Scientist: The target is an alpha/beta hydrolase family protein from Actinomycetes: MSSPATPVFLAGFGNSEPEHWQSRWYARTGNGVWVTHESWTSPVRDDWVADLEATLVGIAGPKFLVAHSLGCTLVAEWATEHRNPDITGAFLVAPPDVRGENFPTEAVGFDGSEDVRLPFPALLVASENDPYSSLERSRELAGRWGARLANVGRRGHINTASGLGDWEEGRSLLDESFTR

The starting nanobody, numbered sequentially along its chain, is: EVQLLESGGGEVQPGGSLRLSCAASGFTFSKSRMSWYRQAPGKQREWVSTIITNGDTMYAESVKGRFTISRDNAKNTLYLQMSSLRAEDTAVYYCAKPKKTPRRRRPRRRAPLYWGQGTLVTVKP

Modelled complex:
């Protein structure tokens, strides 16, 4: 086992509340890095990609991506024009269907995320009743990204409203998928 | 024709409450995400809250815990219950829904929205 990767957290539209599993994981790791944006409610693709790239180049050593919702879309958009050989994998939770009725209309320029194969191991974690993406659309997206797919049942958008607390099930899934 | 008509605005004291309504027609209301935006004098229009097709809600940080968005699909009506109002909540409030955009185009512009005419909320100093 090599040195542990720095976890890099990518939240979606509106950031993640302290009660969100992603925020709880960040608080517990102590060494994670949270990607920040000037606006969480007026996402502009080029600005968000630049924010992610700047964050990644500032981290020495291996890094592992932990993304939720629009943050997953950001990983894919970033990968259309950037590479980082230190990324060891990505845990991509509940990516939205960019063609779906519920995709945030405030998000501008997120048009390339379906046209890329991710250059690192990835797990797409999908919920059967996610209002932002059907399981079938998530399966299609996983295929395009070259990601494995995990179905976690009926967990809504896998956010604060899902009531996951520390989401130990998700942590176990991540560990099982990326440790051997 | 898509029509959105806001109502329920008015003057209130700080700490007061108002309920805004938006009567919608010209589209299948139950299949559309619906949002409230607001515009204070001299400022850009800002997002306030969204309710999506399954009823799940999202809120701007500045209004969390004070505002509640809801919808009545049988009445084609969107609501915003506002409480604990503050002077900075003074604005014209707009009901909005997405316009359909071509899926194969890649514009660098905001997705267009249908807007209502707005309803003024004034929270006295």
């Amino acid at each position: 086992m090599s040195s542990p990767a720095t976890p890099v957290f990518l939240a979606g539209f509106g950031n993640s509340e302290p009660e969100h599993w992603q925020s709880r994981w960040y608080a517990r790791t102590g060494n994670g890095v949270w990607v920040t944006h000037e606006s969480w409610t007026s996402p502009v693709r080029d600005d968000w990609v630049a924010d992610l790239e700047a964050t990644l180049v500032g981290i020495a050593g291996p890094k592992f991506l932990v993304a939720h919702s629009l943050g997953c879309t950001l990983v894919a958009e970033w990968a259309t024009e950037h590479r980082n050989p230190d990324i060891t994998g990505a845990f991509l939770v509940a990516p939205p269907d960019v063609r779906g009725e519920n995709f945030p209309t405030e998000a501008v320029g997120f048009d390339g995320s379906e046209d890329v194969r991710l250059p690192f191991p990835a797990l797409l974690v999908a919920s059967e009743n996610d209002p932002y993406s059907s399981l079938e659309r998530s399966r299609e997206l996983a295929g395009r990204w070259g990601a494995r797919l995990a179905n976690v049942g009926r967990r809504g958008h896998i956010n604060t409203a899902s009531g996951l607390g520390d989401w130990e099930e998700g942590r176990s899934l991540l560990d099982e998928s990326f440790t051997r | 024709e898509v029509q959105l008509l806001e109502s329920g605005g008015g003057e209130v004291q700080p700490g007061g409450s108002l309920r805004l309504s938006c009567a919608a027609s010209g589209f299948t209301f139950s299949k559309s995400r619906m949002s409230w935006y607001r515009q204070a004098p001299g400022k850009q229009r800002e997002w306030v809250s969204t309710i999506i097709t399954n009823g799940d809600t999202m809120y701007a940080e500045s209004v969390k815990g004070r505002f509640t968005i809801s919808r009545d699909n049988a009445k084609n009506t969107l609501y915003l219950q506002m409480s604990s109002l503050r002077a900075e909540d003074t604005a014209v409030y707009y009901c909005a829904k997405p316009k359909k955009t071509p899926r194969r185009r890649r514009p660098r512009r905001r997705a267009p929205l249908y807007w209502g005419q707005g309803t003024l909320v004034t929270v006295k100093p």

Colleague: All structures and binding effects here are computed, not measured.

Scientist: The first design changes the binder's Arg33 to Phe in CDR1 and Thr53 to Ile in CDR2. Is it worth pursuing?

Colleague: No, it is predicted to bind far worse than the start, our reference. Both original residues rest against target Asn102, and Thr53 hydrogen-bonds to it. Ile lacks Thr's hydroxyl, which may matter, but the design cannot be placed reliably on the target.

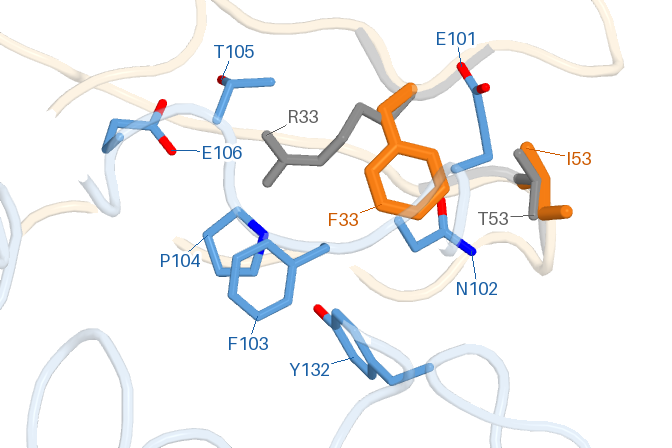
Arg33 to Phe and Thr53 to Ile are overlaid on the reference pose near target Asn102, with old side chains gray, new ones orange and target residues blue. The close-ups each come from a single predicted structure, whose polar contacts are dashed; the discussion ignores those that don't recur across predictions.

Scientist: Which way does affinity move with Ile52 to Val in CDR2 and Arg103 to Lys in CDR3?

Colleague: Sharply downward, in the prediction. Ile52 sits against target Asn102, Pro131 and Tyr132, while binder Arg103 has no lasting contact. Both substitutions are conservative, and without a dependable pose the contacts don't explain the drop.

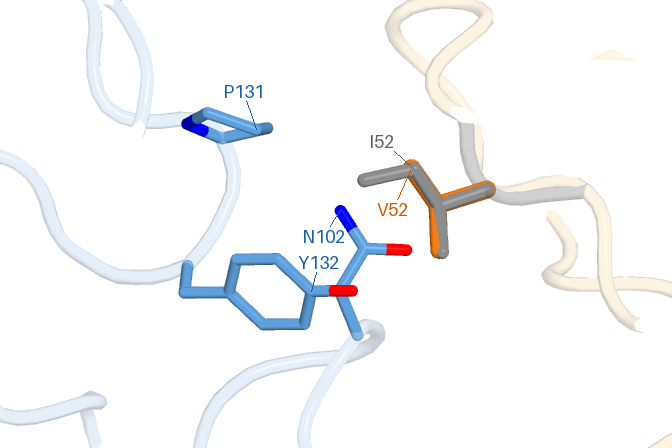
Ile52 to Val is overlaid on the reference pose beside target Asn102, Pro131 and Tyr132.

Scientist: True or false: Arg33 to Ala, with Pro107 to Arg in CDR3, binds about as well as the reference?

Colleague: False; predicted binding improves, and this becomes the reference. Ala33 only grazes target Glu101 and Asn102, and position 107 brushes target Asp111 before and after. Less bulk at 33 may suit this target loop, though either substitution could be responsible.

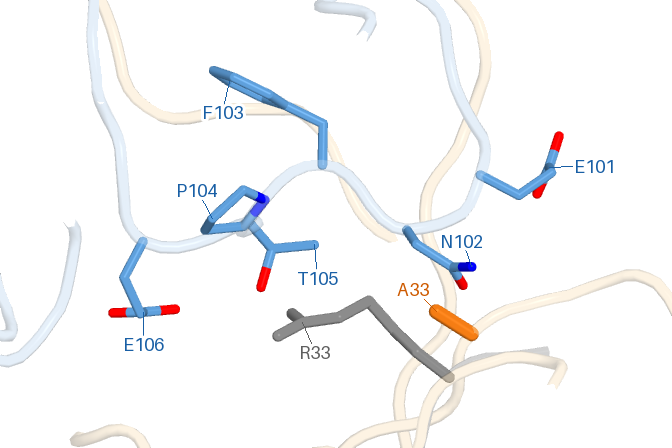
Arg33 to Ala is shown beside target Glu101 and Asn102.

Scientist: Is it worth combining Ser32 to Lys, Asp56 to Phe and Lys100 to Tyr, one in each CDR?

Colleague: No, computed binding is much weaker. In the reference, Ser32 and Asp56 lightly touch target Glu101 and Pro131 respectively, and Lys100 forms a salt bridge with that Glu101. Tyr cannot supply the charge, a plausible cost, but the new pose is uncertain.

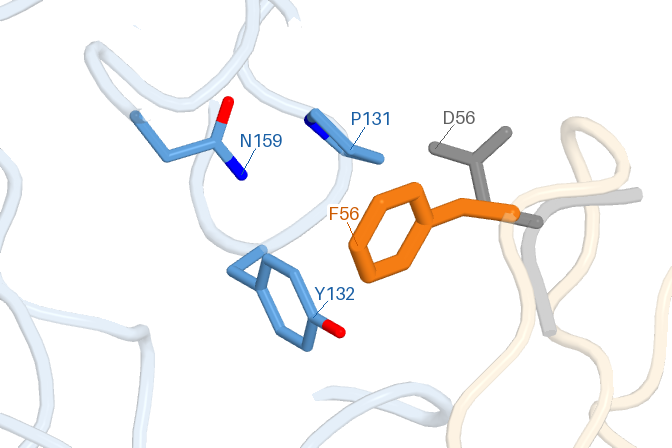
Asp56 to Phe is shown near target Pro131, Tyr132 and Asn159.

Scientist: Where do Thr53 to Lys and Lys100 to Arg take affinity?

Colleague: Far downward, by prediction, with no trustworthy pose. Arg keeps the charge that pairs with target Glu101, so suspicion falls more on position 53, where a long Lys may not reproduce Thr's hydrogen bonding to target Asn102.

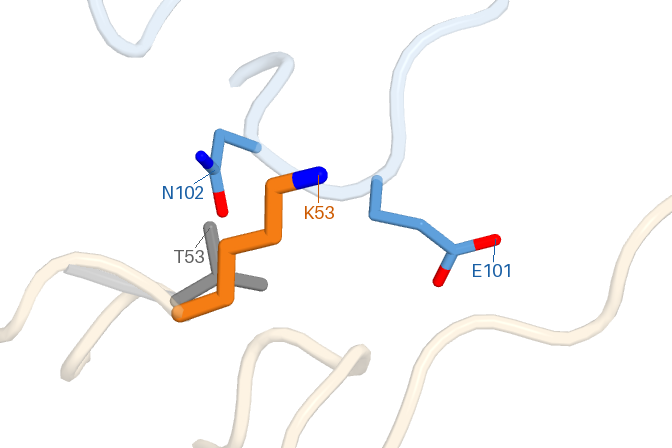
Thr53 to Lys is overlaid on the reference pose beside target Glu101 and Asn102.

Scientist: Suppose I claim that Lys31 to Arg and Ala33 to Val, both in CDR1, leave binding unchanged.

Colleague: False; modelled binding is far worse. Lys31 and Ala33 both skim target Glu101, and Ala33 also skims Asn102. Branched Val might crowd that loop, but no reliable pose supports the idea.

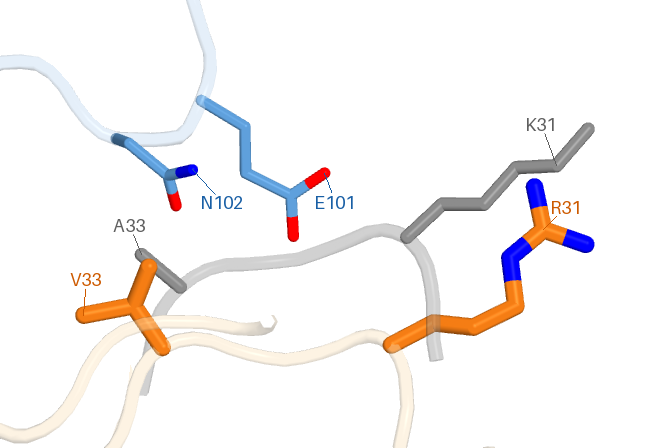
Ala33 to Val and Lys31 to Arg are shown with target Glu101 and Asn102.

Scientist: Is Ala33 to Arg, with Arg110 to Pro in CDR3, worth pursuing?

Colleague: No, it is expected to bind worse. The restored Arg33 hydrogen-bonds to the backbone of target Asn102 and Phe103. Pro110 still lies against target Val108 but loses the salt bridge to Glu106, which also loses its contact with binder Trp47. Those losses may outweigh the new bonds.

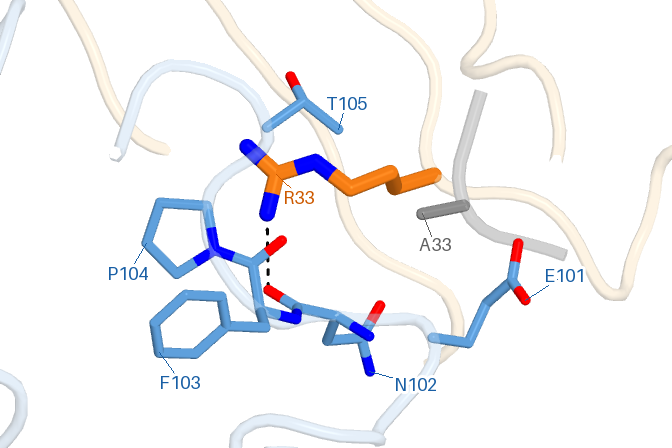
Ala33 to Arg is shown beside target Asn102 and Phe103.

Scientist: Predict the direction for Asp56 to Glu and Met58 to Gln in CDR2.

Colleague: Upward; predicted affinity rises, making this the reference. The longer Glu56 trades a faint contact with target Pro131 for faint ones with Asn159 and Ala161. Gln58 rests on target Phe13 as Met did. Binder Arg103 also no longer sits near target Arg99, perhaps easing repulsion, but the contacts offer no clear cause.

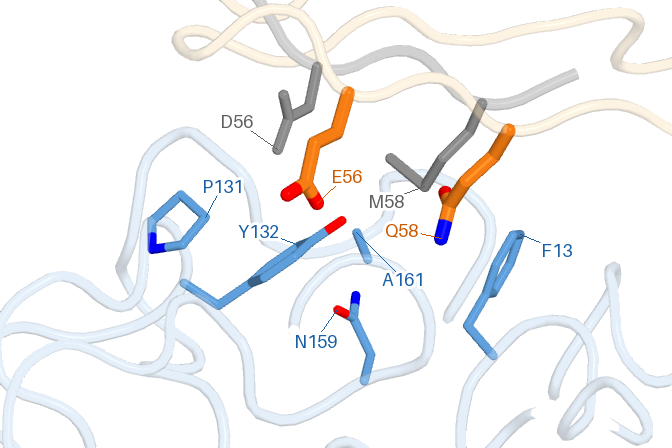
Met58 to Gln and Asp56 to Glu are shown with target Phe13, Asn159 and Ala161.

Scientist: Arg104 to Ser, Arg110 to Pro and Leu113 to Gln, all in CDR3, make no difference together. True or false?

Colleague: False; computed binding weakens. Ser104 picks up a marginal contact with target Asp111, and Gln113 keeps Leu's contact with target Thr105. The likeliest cost is again the lost salt bridge from Arg110 to target Glu106.

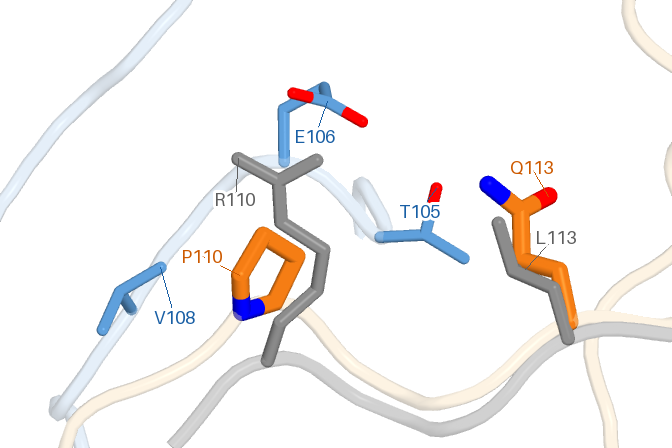
Arg110 to Pro and Leu113 to Gln are shown with target Thr105, Glu106 and Val108.

Scientist: Would you pursue Ala33 to Phe with Arg106 to Gln and Arg108 to Lys in CDR3?

Colleague: No, predicted binding is far worse. Phe33 reaches target Asn102, Pro131 and Tyr132, but the binder shifts, and its Ile52 packing and Thr53 hydrogen bonds to Asn102 disappear. The ring probably displaces CDR2. Lys108 keeps a salt bridge to target Asp46 but loses a backbone hydrogen bond to Asp111, while Gln106 stays peripheral.

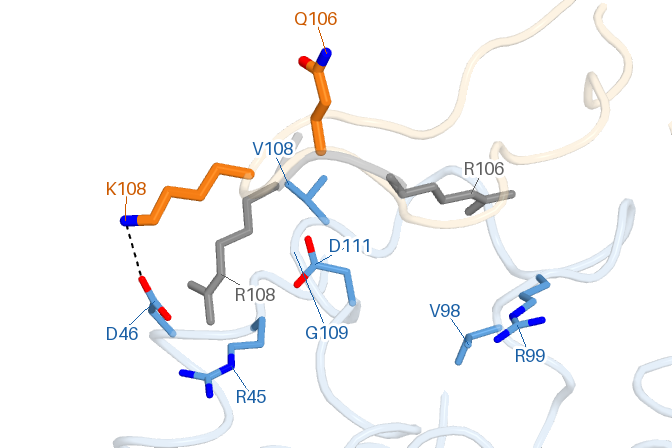
Arg108 to Lys and Arg106 to Gln are shown near target Asp46, Arg99 and Asp111.

Scientist: How does affinity shift with Arg109 to Thr and Arg110 to Pro in CDR3?

Colleague: Downward, in the prediction. Position 109 hardly meets the target either way, while Pro110 cannot pair with target Glu106. All three designs containing Pro110 fall behind, which implicates the missing charge or Pro's rigidity, although none isolates it.

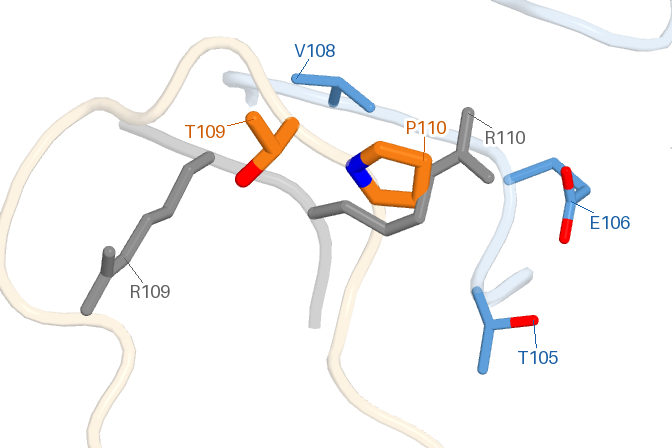
Arg110 to Pro and Arg109 to Thr are shown beside target Glu106 and Val108.

Scientist: True or false: Ser32 to Asp with Ile52 to His matches the reference?

Colleague: False; expected binding falls steeply, and no pose is dependable. Ser32 hydrogen-bonds to target Glu101 in this reference, and Asp could repel that carboxylate. Polar His may also fit poorly where Ile meets target Pro131 and Tyr132.

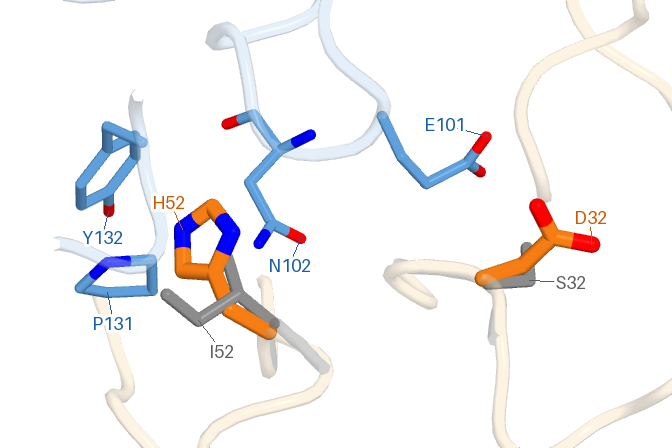
Ile52 to His and Ser32 to Asp are overlaid on the reference pose near target Glu101, Pro131 and Tyr132.

Scientist: Are Pro98 to Lys, Arg105 to Glu and Arg109 to Gly, together in CDR3, worth pursuing?

Colleague: Yes, the design is predicted to bind better and becomes the reference. Lys98 keeps Pro's contact with target Thr105 and adds hydrogen bonds to the backbone of Gly100, Glu101 and Phe103. Binder Ala33 also gains a backbone hydrogen bond to Glu101. Glu105 gives up a salt bridge to target Asp115, and Gly109 remains marginal. An amine suits backbone carbonyls, so Lys98 plausibly contributes, but its effect isn't isolated.

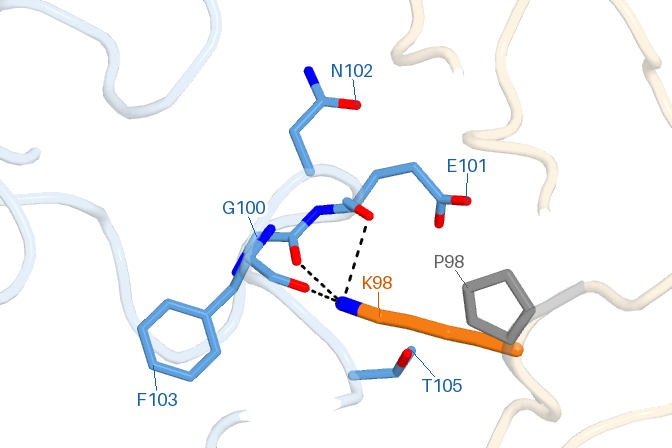
Pro98 to Lys is shown with target Gly100, Glu101 and Phe103.

Scientist: Which direction for Ile52 to Val with Arg106 to Glu?

Colleague: Neither; computed affinity is about the same, so the reference stays. Val52 loses target Pro131 but holds Asn102 and Tyr132. Binder position 106 gives up only glancing contacts with target Val98 and Arg99. Val seems tolerable here, so the earlier drop can't simply be blamed on its smaller size.

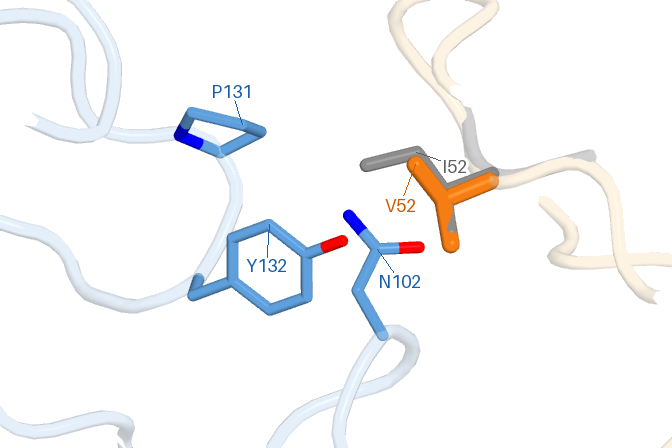
Ile52 to Val is shown against target Asn102, Pro131 and Tyr132.

Scientist: My claim is that Ser32 to Arg with Arg107 to Gln binds about as well as the reference.

Colleague: True, as predicted, and the reference is unchanged. Arg32 gains a salt bridge with target Glu101, while binder Ala33 stops packing there and Gln107 loosens the contact with target Asp111. These effects may cancel.

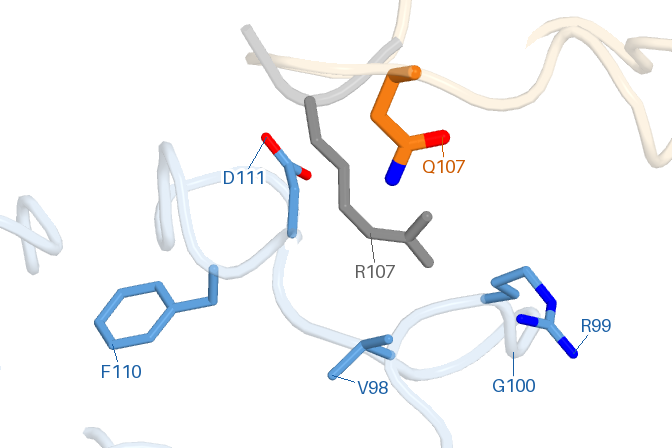
Arg107 to Gln is shown near target Val98 and Asp111.

Scientist: Is Asn54 to Phe in CDR2, with Lys98 to His, worth pursuing?

Colleague: No, modelled binding is far worse. Phe54 lies against target Pro131 as Asn did, but His98 bonds to the target backbone only at Glu101. Binder Ala33 and Thr53 also lose their backbone hydrogen bonds. New links from binder Glu56 to target Asn159 and binder Lys97 to target Glu101 apparently don't compensate. His may lack the reach of Lys.

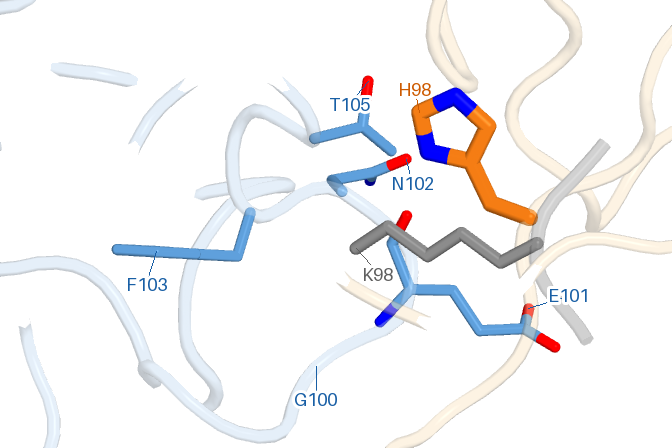
Lys98 to His is shown with target Gly100, Glu101 and Phe103.

Scientist: Which design is best overall?

Colleague: The one carrying Arg33 to Ala, Asp56 to Glu, Met58 to Gln, Pro98 to Lys, Arg105 to Glu, Pro107 to Arg and Arg109 to Gly. It is predicted to bind far better than the start, with a confidently modelled interface: EVQLLESGGGEVQPGGSLRLSCAASGFTFSKSAMSWYRQAPGKQREWVSTIITNGETQYAESVKGRFTISRDNAKNTLYLQMSSLRAEDTAVYYCAKKKKTPRRERRRGRAPLYWGQGTLVTVKP

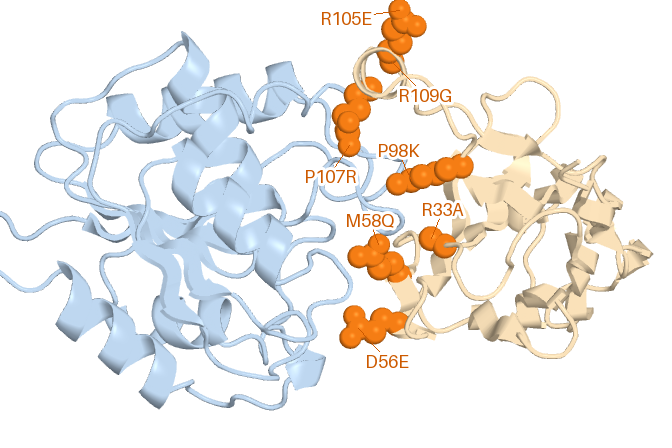
The final complex shows the target in pale blue and the binder in pale orange, with side chains changed from the start as orange spheres.

Scientist: So what does this target want from a binder?

Colleague: The predictions favor a polar grip on the target loop from Gly100 to Glu106. On the binder, that means a long amine donor at 98 for the loop's backbone, Thr53 for hydrogen bonds to Asn102, Arg110 to pair with Glu106, and a small Ala at 33. Framework Tyr37 adds hydrogen bonds to target Thr105 and Glu106.

Around that grip, they favor an aliphatic residue at 52 against target Tyr132, with binder Trp47 and Gln58 covering target Phe13. They disfavor designs with larger residues at 33, Ile or Lys at 53, His at 52 or 98, or Pro at 110. Because the substitutions come in groups, each single-position preference remains an inference.